Designing a nanobody against a GGDEF domain-containing protein

The target, a GGDEF domain-containing protein from a Chloroflexota bacterium: MHKLPSDADVARAIGETTIRGEERRDHTARSVRDALAERLGVDPRQLGGLSAEIATRALANLNLTLERLRQLEEEAAVDELTGVYRRGHGMMILTREVRRAFRSPDERLIVAFIDVDGLKWFNDTAGHAEGDRLLKDLTTSMTKRLRSHDIVFRYGGDEFVCILPGANLEGAAPIFAAVAESFSEGGEDRRFSVGLAELREGDTPEGLVARADTALYEARARAGHRRRESNRVQA

The starting nanobody, numbered sequentially along its chain: EVQLVESGGGLVQTGDSLRLSCAASGSLFGLNYMAWFRQAPGKQRELVARVYGGSNTLYADFAKVRFTISRDTAKQTVYLQMSSLRPEDTAVYYCAVKIDSEYYWGQGTQVTVSS

Modelled complex:
């Protein structure tokens, strides 16, 4: 049914200079088979029966399919609203960073668990479109203050996780203080809570996040205590 | 305004299973975060597992293999299925919800695992 590709068709797939004569056709087929074998993870000799035409089509289709898969993964990797990574992709990155940190005893790692204060109240009073803007402004404030190697991802609707490779607790706390200052400049009641956990021996990526979530609870408990004492004094 | 009713704790032997449940009621608008924390004597309260929405789960390392958190969103009830219990799992288990960044707690249910 399909017509065989012409020499011109094959030249377009590889480039015109590779189709000039029998010797060049043989070198082109060998080169394309080598590239295909590399992409497939097989011995090039296993592909020795493929014509240059078939090998070129297979390589082109494989490359197109891989690029399409990469594009789909990128689209699924980010949160549409905020542009930070989604939970699944963020956890993949965290897994890689935890493994890296364990291979190097000098490498430290901080995870921050972040919860946007009062999002329900804000949505109720200013609307969901403004709630969405609040989340975008928070993630913008974080990406402004974090280093290029630091990662932000959305863990839940109002929950974010930051990965800070090489950081320790003393270095991480001022960063989030600076984020808080930047976020508060965007308007009234723009606050978040943060819990920090430093990677330790025996942690899994998920367990490290869970320890950061525990730390967030502890930070909220301390903040609530201070507010109640301040209110009593004002009476 | 938010009430949490826990059940399912008790005294069991090493290797046994228990299922904890916690029903939330009251002013629950915006409730997404439901969790189990535990506190052993002399230790800080720590996350066991939490679910955000219907299926976004997070487990502490000690719980990851042996415990399963689940939520019935229609009933606003969270469950913790605990299997292969060990003496170090002995603690008061607290149901927690988070609404508008504020935590609300159940009274706690004792789980004691004997050798």

All structures and outcomes here are computed, not measured, with each effect drawn from a comparison of predicted interfaces.

1. Taking the starting design as the reference, what does Y52F in the binder's CDR2 do? Result: the variant is a far poorer predicted binder. Y52 lies against target G156, G157 and E159 of the GGDEF motif, and hydrogen-bonds to D158 and to the backbone of G157 and D158. With phenylalanine, the model cannot place the binder reliably. Only the hydroxyl is removed, so its hydrogen bonds probably anchor the binder to this loop.

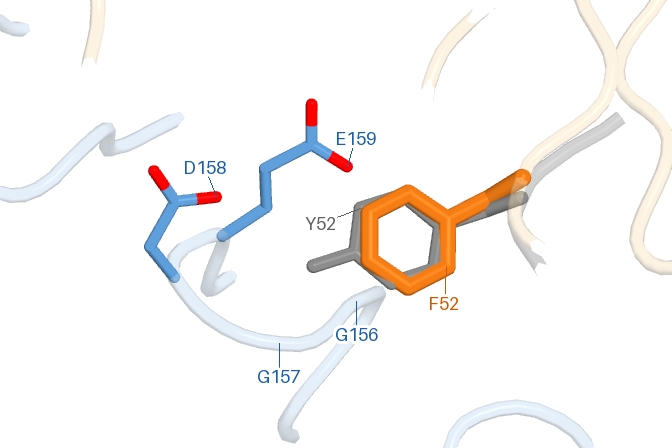
Y52F beside target G156, G157, D158 and E159, with the old side chain in gray, the new one in orange and the target's residues in blue. Dashes in these pictures mark polar contacts in a single prediction; the description keeps to bonds found in a majority of the models.

2. How does D100F, in CDR3, fare? Result: it makes a much poorer predicted binder. D100 only grazes target G118, K120 and W121, yet the variant has no dependable docking position. Such light contacts do not explain the loss, though the aspartate may help shape CDR3, or the ring may be too bulky.

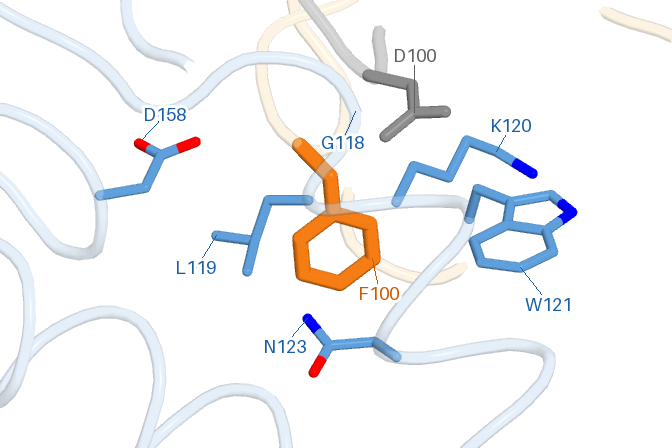
D100F with target G118, K120, W121 and their neighbors.

3. What happens with R50Y and Y52W together in CDR2? Result: this is a far poorer predicted binder. R50 rests against target Y155 and forms a salt bridge with E159, despite the like charge of nearby R87. The variant's placement is uncertain. It gives up both the positive charge and the Y52 hydroxyl while adding bulk, so either edit could be responsible.

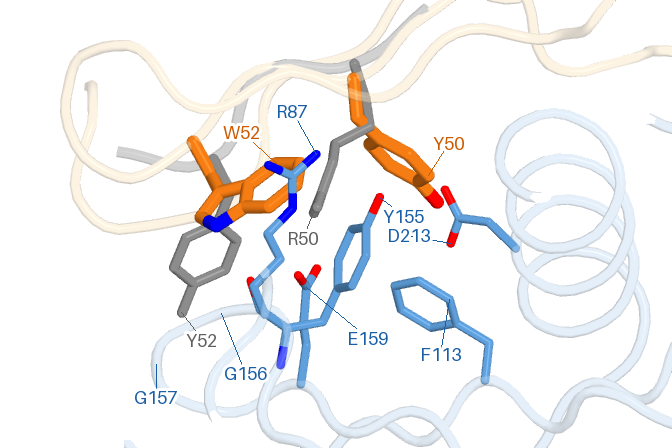
R50Y and Y52W laid onto the earlier design's pose, near target R87, Y155, G157 and E159.

4. What about L58I in CDR2 with Y103M in CDR3? Result: the pair gives a much poorer predicted binder. L58 nestles among target Y155, E206, V209 and A210, while Y103 leans on the helix residues Y217 and R220. No trustworthy complex emerges after the edits. Isoleucine branches closer to the backbone and methionine lacks a flat ring, so both could spoil the fit, but their effects cannot be separated.

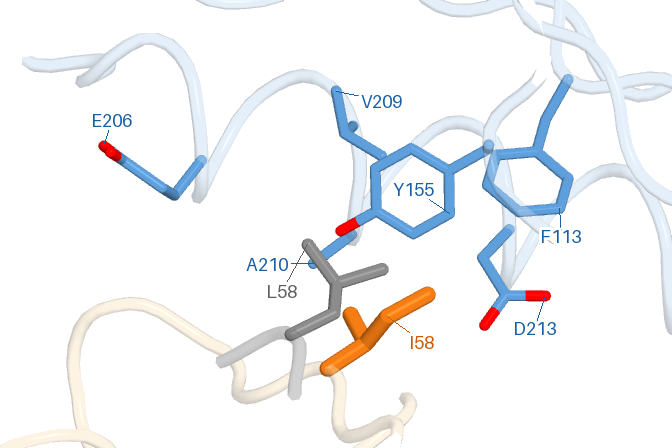
L58I among target Y155, E206, V209 and A210.

5. How does Y103F compare with the reference? Result: it is a poorer predicted binder. The ring keeps its contact with target Y217 and picks up L216, but loses R220. The hydroxyl may help hold the ring alongside that arginine, and the added hydrophobic contact apparently does not compensate.

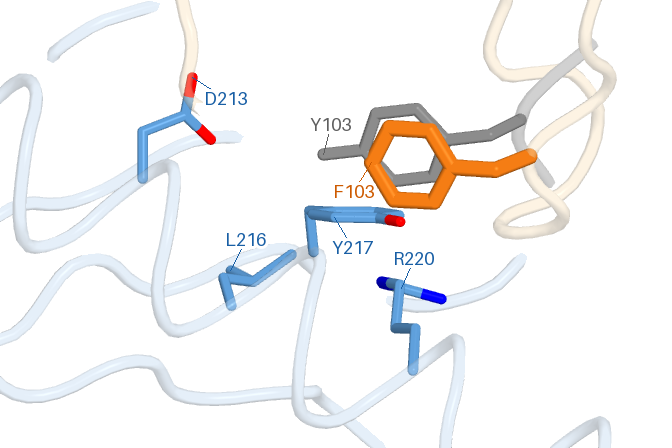
Y103F beside target L216, Y217 and R220.

6. What does S101R do in CDR3? Result: the variant is a poorer predicted binder. S101 hydrogen-bonds to target D115 and the backbone of V116, touches D117, and bonds through its own backbone to R220. Arginine keeps the last two contacts and lies along R220, but loses the bonds to D115 and V116. It also brings positive charge close to target R191 and R220. Lost bonds and repulsion plausibly both contribute.

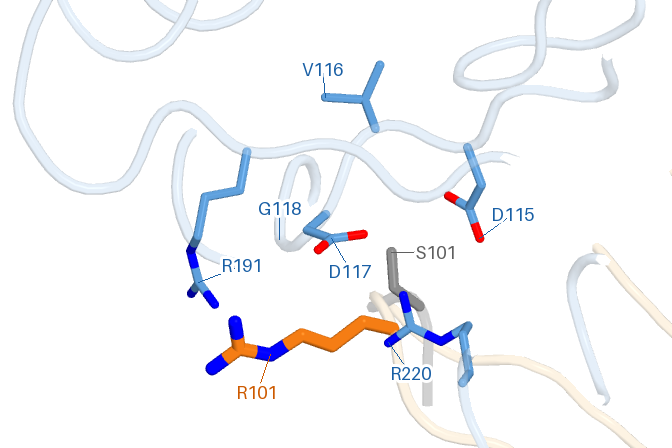
S101R with target D115, V116, D117, R191 and R220.

7. What follows from Y33S in CDR1 combined with D100G? Result: a far poorer predicted binder, which the model cannot dock with any certainty. Y33 hydrogen-bonds to target D213, a distance serine is probably too short to span. Glycine removes the light contacts of D100 and may loosen CDR3. Neither edit can be blamed individually.

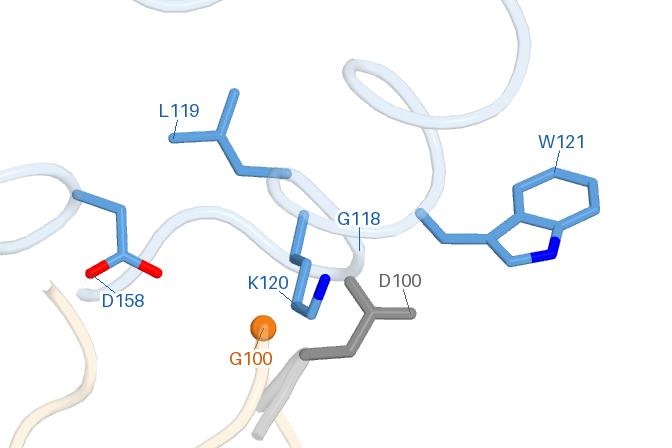
D100G near target G118, K120 and W121.

8. How does N56G, in CDR2, turn out? Result: it yields a much poorer predicted binder. N56 sits against target R87 and hydrogen-bonds both to it and to the backbone of Y155, whereas glycine makes no lasting contact. Its neighbors adjust: binder R50 leaves Y155 and R87 and gains a salt bridge with D213, while Y52 loses G156 and bonds to R87. The asparagine seems to keep CDR2 aligned, a role the new contacts do not replace.

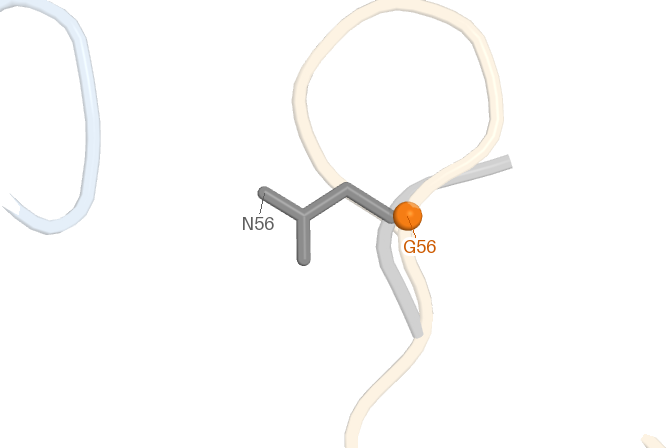
N56G with the old binder laid onto the new pose, and no target residue close enough to be drawn.

9. What is the effect of Y103E? Result: this variant is a far poorer predicted binder. Glutamate might seem a natural partner for target R220, but the binder shifts, and E103 leaves Y217 and R220 to brush S148. Binder F29 also loses K120, Y33 loses its bond to D213, and R45 loses Y217. Set beside the smaller penalty for phenylalanine, this suggests that position 103 needs a ring against the helix.

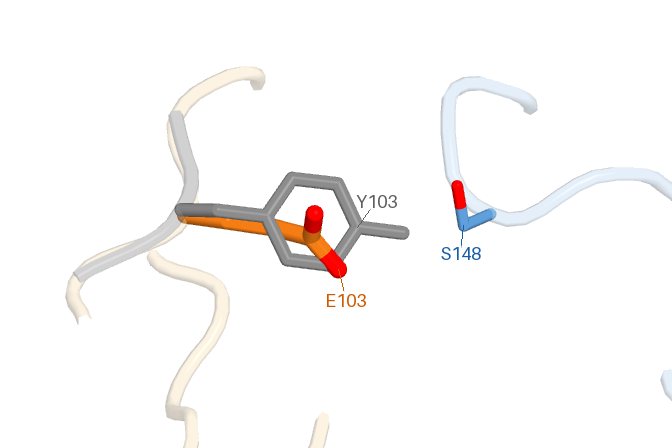
Y103E near target S148, with the old binder laid onto the new pose.

10. What do D100E and S101V do together? Result: they make a much poorer predicted binder. E100 retains only a faint contact with target W121. V101 keeps D117 and the backbone bond to R220 but, having no hydroxyl, loses the bonds to D115 and V116. Binder R45 also comes away from Y217. The edits are not isolated, though the outcome fits the idea that serine's hydrogen bonding matters at 101.

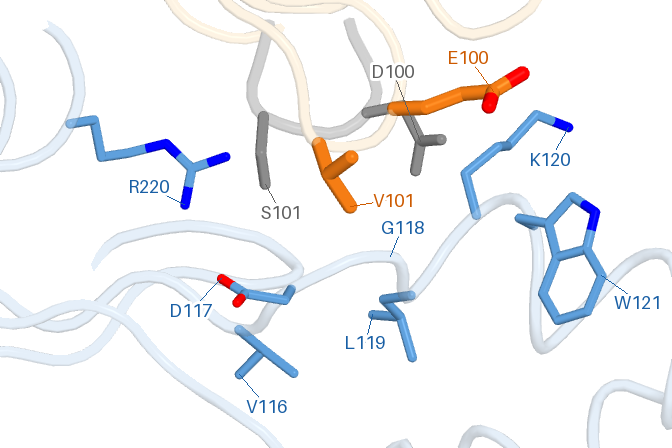
D100E and S101V with target V116, D117, W121 and R220.

11. How about F29L in CDR1 with I99L in CDR3? Result: the variant is a comparable predicted binder, and the reference stays. F29 rests against target K120 and D124, while leucine only skims K120. Meanwhile L99 reaches K120, where isoleucine had no consistent contact. Either one contact replaces the other, or this patch contributes little.

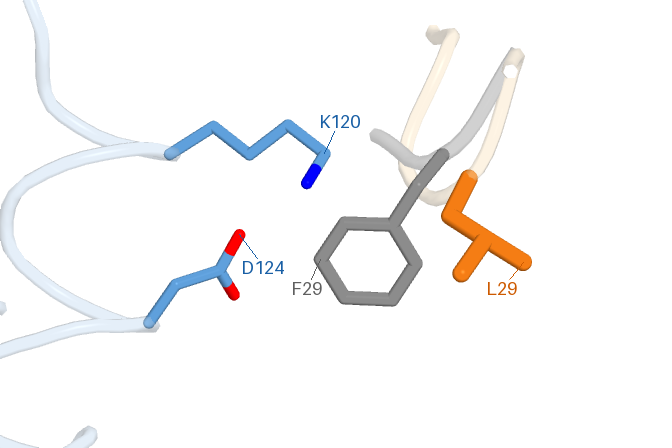
F29L beside target K120 and D124.

12. What comes of G54A and Y59F, in CDR2? Result: the variant is a better predicted binder and becomes the reference, carrying both edits forward. Position 54 makes no persistent target contact before or after. F59 keeps the backbone hydrogen bond to target E206 but no longer lies against it. Elsewhere, binder L58 gains contact with D213, and K64 settles against its salt-bridge partner E206. Alanine may stiffen the loop, or phenylalanine may let its neighbors seat more closely. Neither can be credited alone.

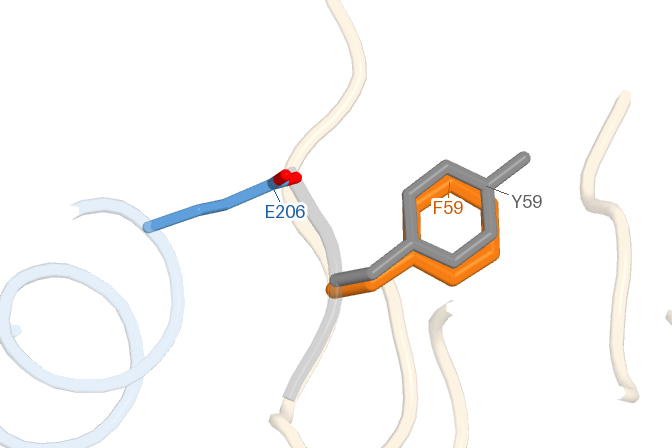
Y59F beside target E206.

13. What happens when this reference receives L58V and the reversion F59Y? Result: it turns into a far poorer predicted binder, with no reliable placement. L58 touches target Y155, E206, V209, A210 and D213, and the shorter valine probably cannot fill that space. Since Y59 was compatible with docking earlier, and the L58I variant also lost its placement, L58V is the likelier cause, although position 58 is never edited alone.

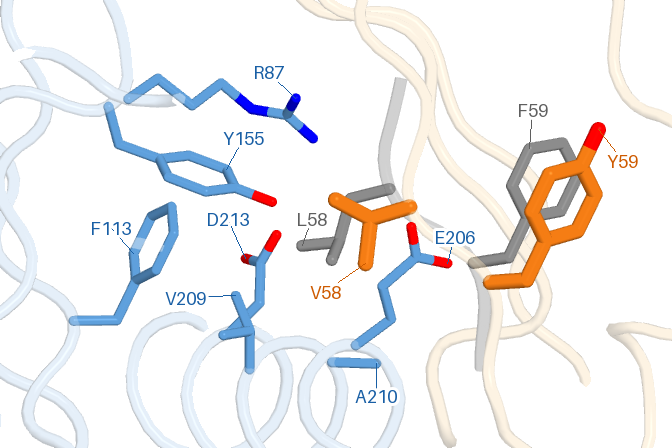
L58V and F59Y with target Y155, E206, V209, A210 and D213.

14. What does F29S do in CDR1? Result: it gives a better predicted binder and becomes the reference. In the preceding reference F29 lies against target K120, which serine only brushes. The contacts do not explain the gain. A small polar residue may suit this charged edge better than a large hydrophobic ring, consistent with the lack of a penalty in the variant carrying F29L.

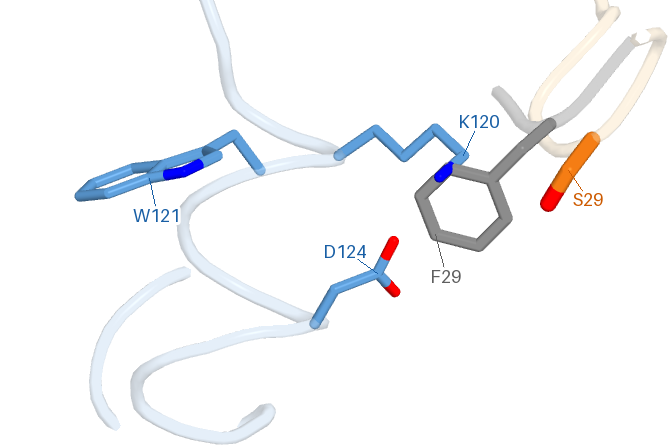
F29S near target K120, W121 and D124.

The best design overall carries F29S, G54A and Y59F. It is a far better predicted binder than the start, and its interface is modelled with confidence.

Its sequence: EVQLVESGGGLVQTGDSLRLSCAASGSLSGLNYMAWFRQAPGKQRELVARVYGASNTLFADFAKVRFTISRDTAKQTVYLQMSSLRPEDTAVYYCAVKIDSEYYWGQGTQVTVSS

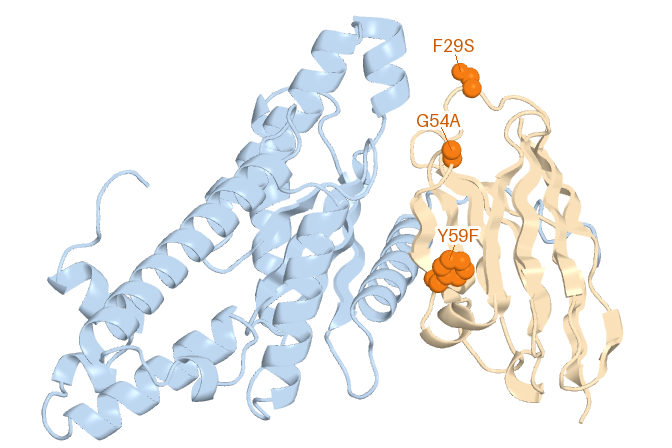
The whole final complex, with the target in pale blue, the binder in pale orange and the side chains that differ from the start as orange spheres.

What does this target want from a binder? In CDR2, the predictions favor a tyrosine at 52, with its hydroxyl available to target G157 and D158, and an asparagine at 56 bridging R87 and Y155. In CDR3 they favor tyrosine at 103 against Y217 and R220, a small hydrogen-bonding serine at 101, and aspartate at 100, which in the final design bonds to the backbone of G118.

Less directly, since their edits came in pairs, the predictions support leucine at 58 in the largely hydrophobic patch around target V209 and A210, R50 opposite E159, and Y33 reaching D213. The binder's framework also contributes, though it is untested: F37, R45 and W105 surround Y217, L47 meets A210, D61 bonds to T204, and K64 pairs with E206. In CDR3, the likewise untested K98 pairs with D115.

The predictions argue against removing the hydroxyls at 52 and 103, or placing glycine at 56, phenylalanine at 100, arginine at 101 or glutamate at 103. They also cast doubt on beta-branched residues at 58. They favor keeping these central side chains and editing at the margins, with serine at 29 and the combination of alanine at 54 and phenylalanine at 59.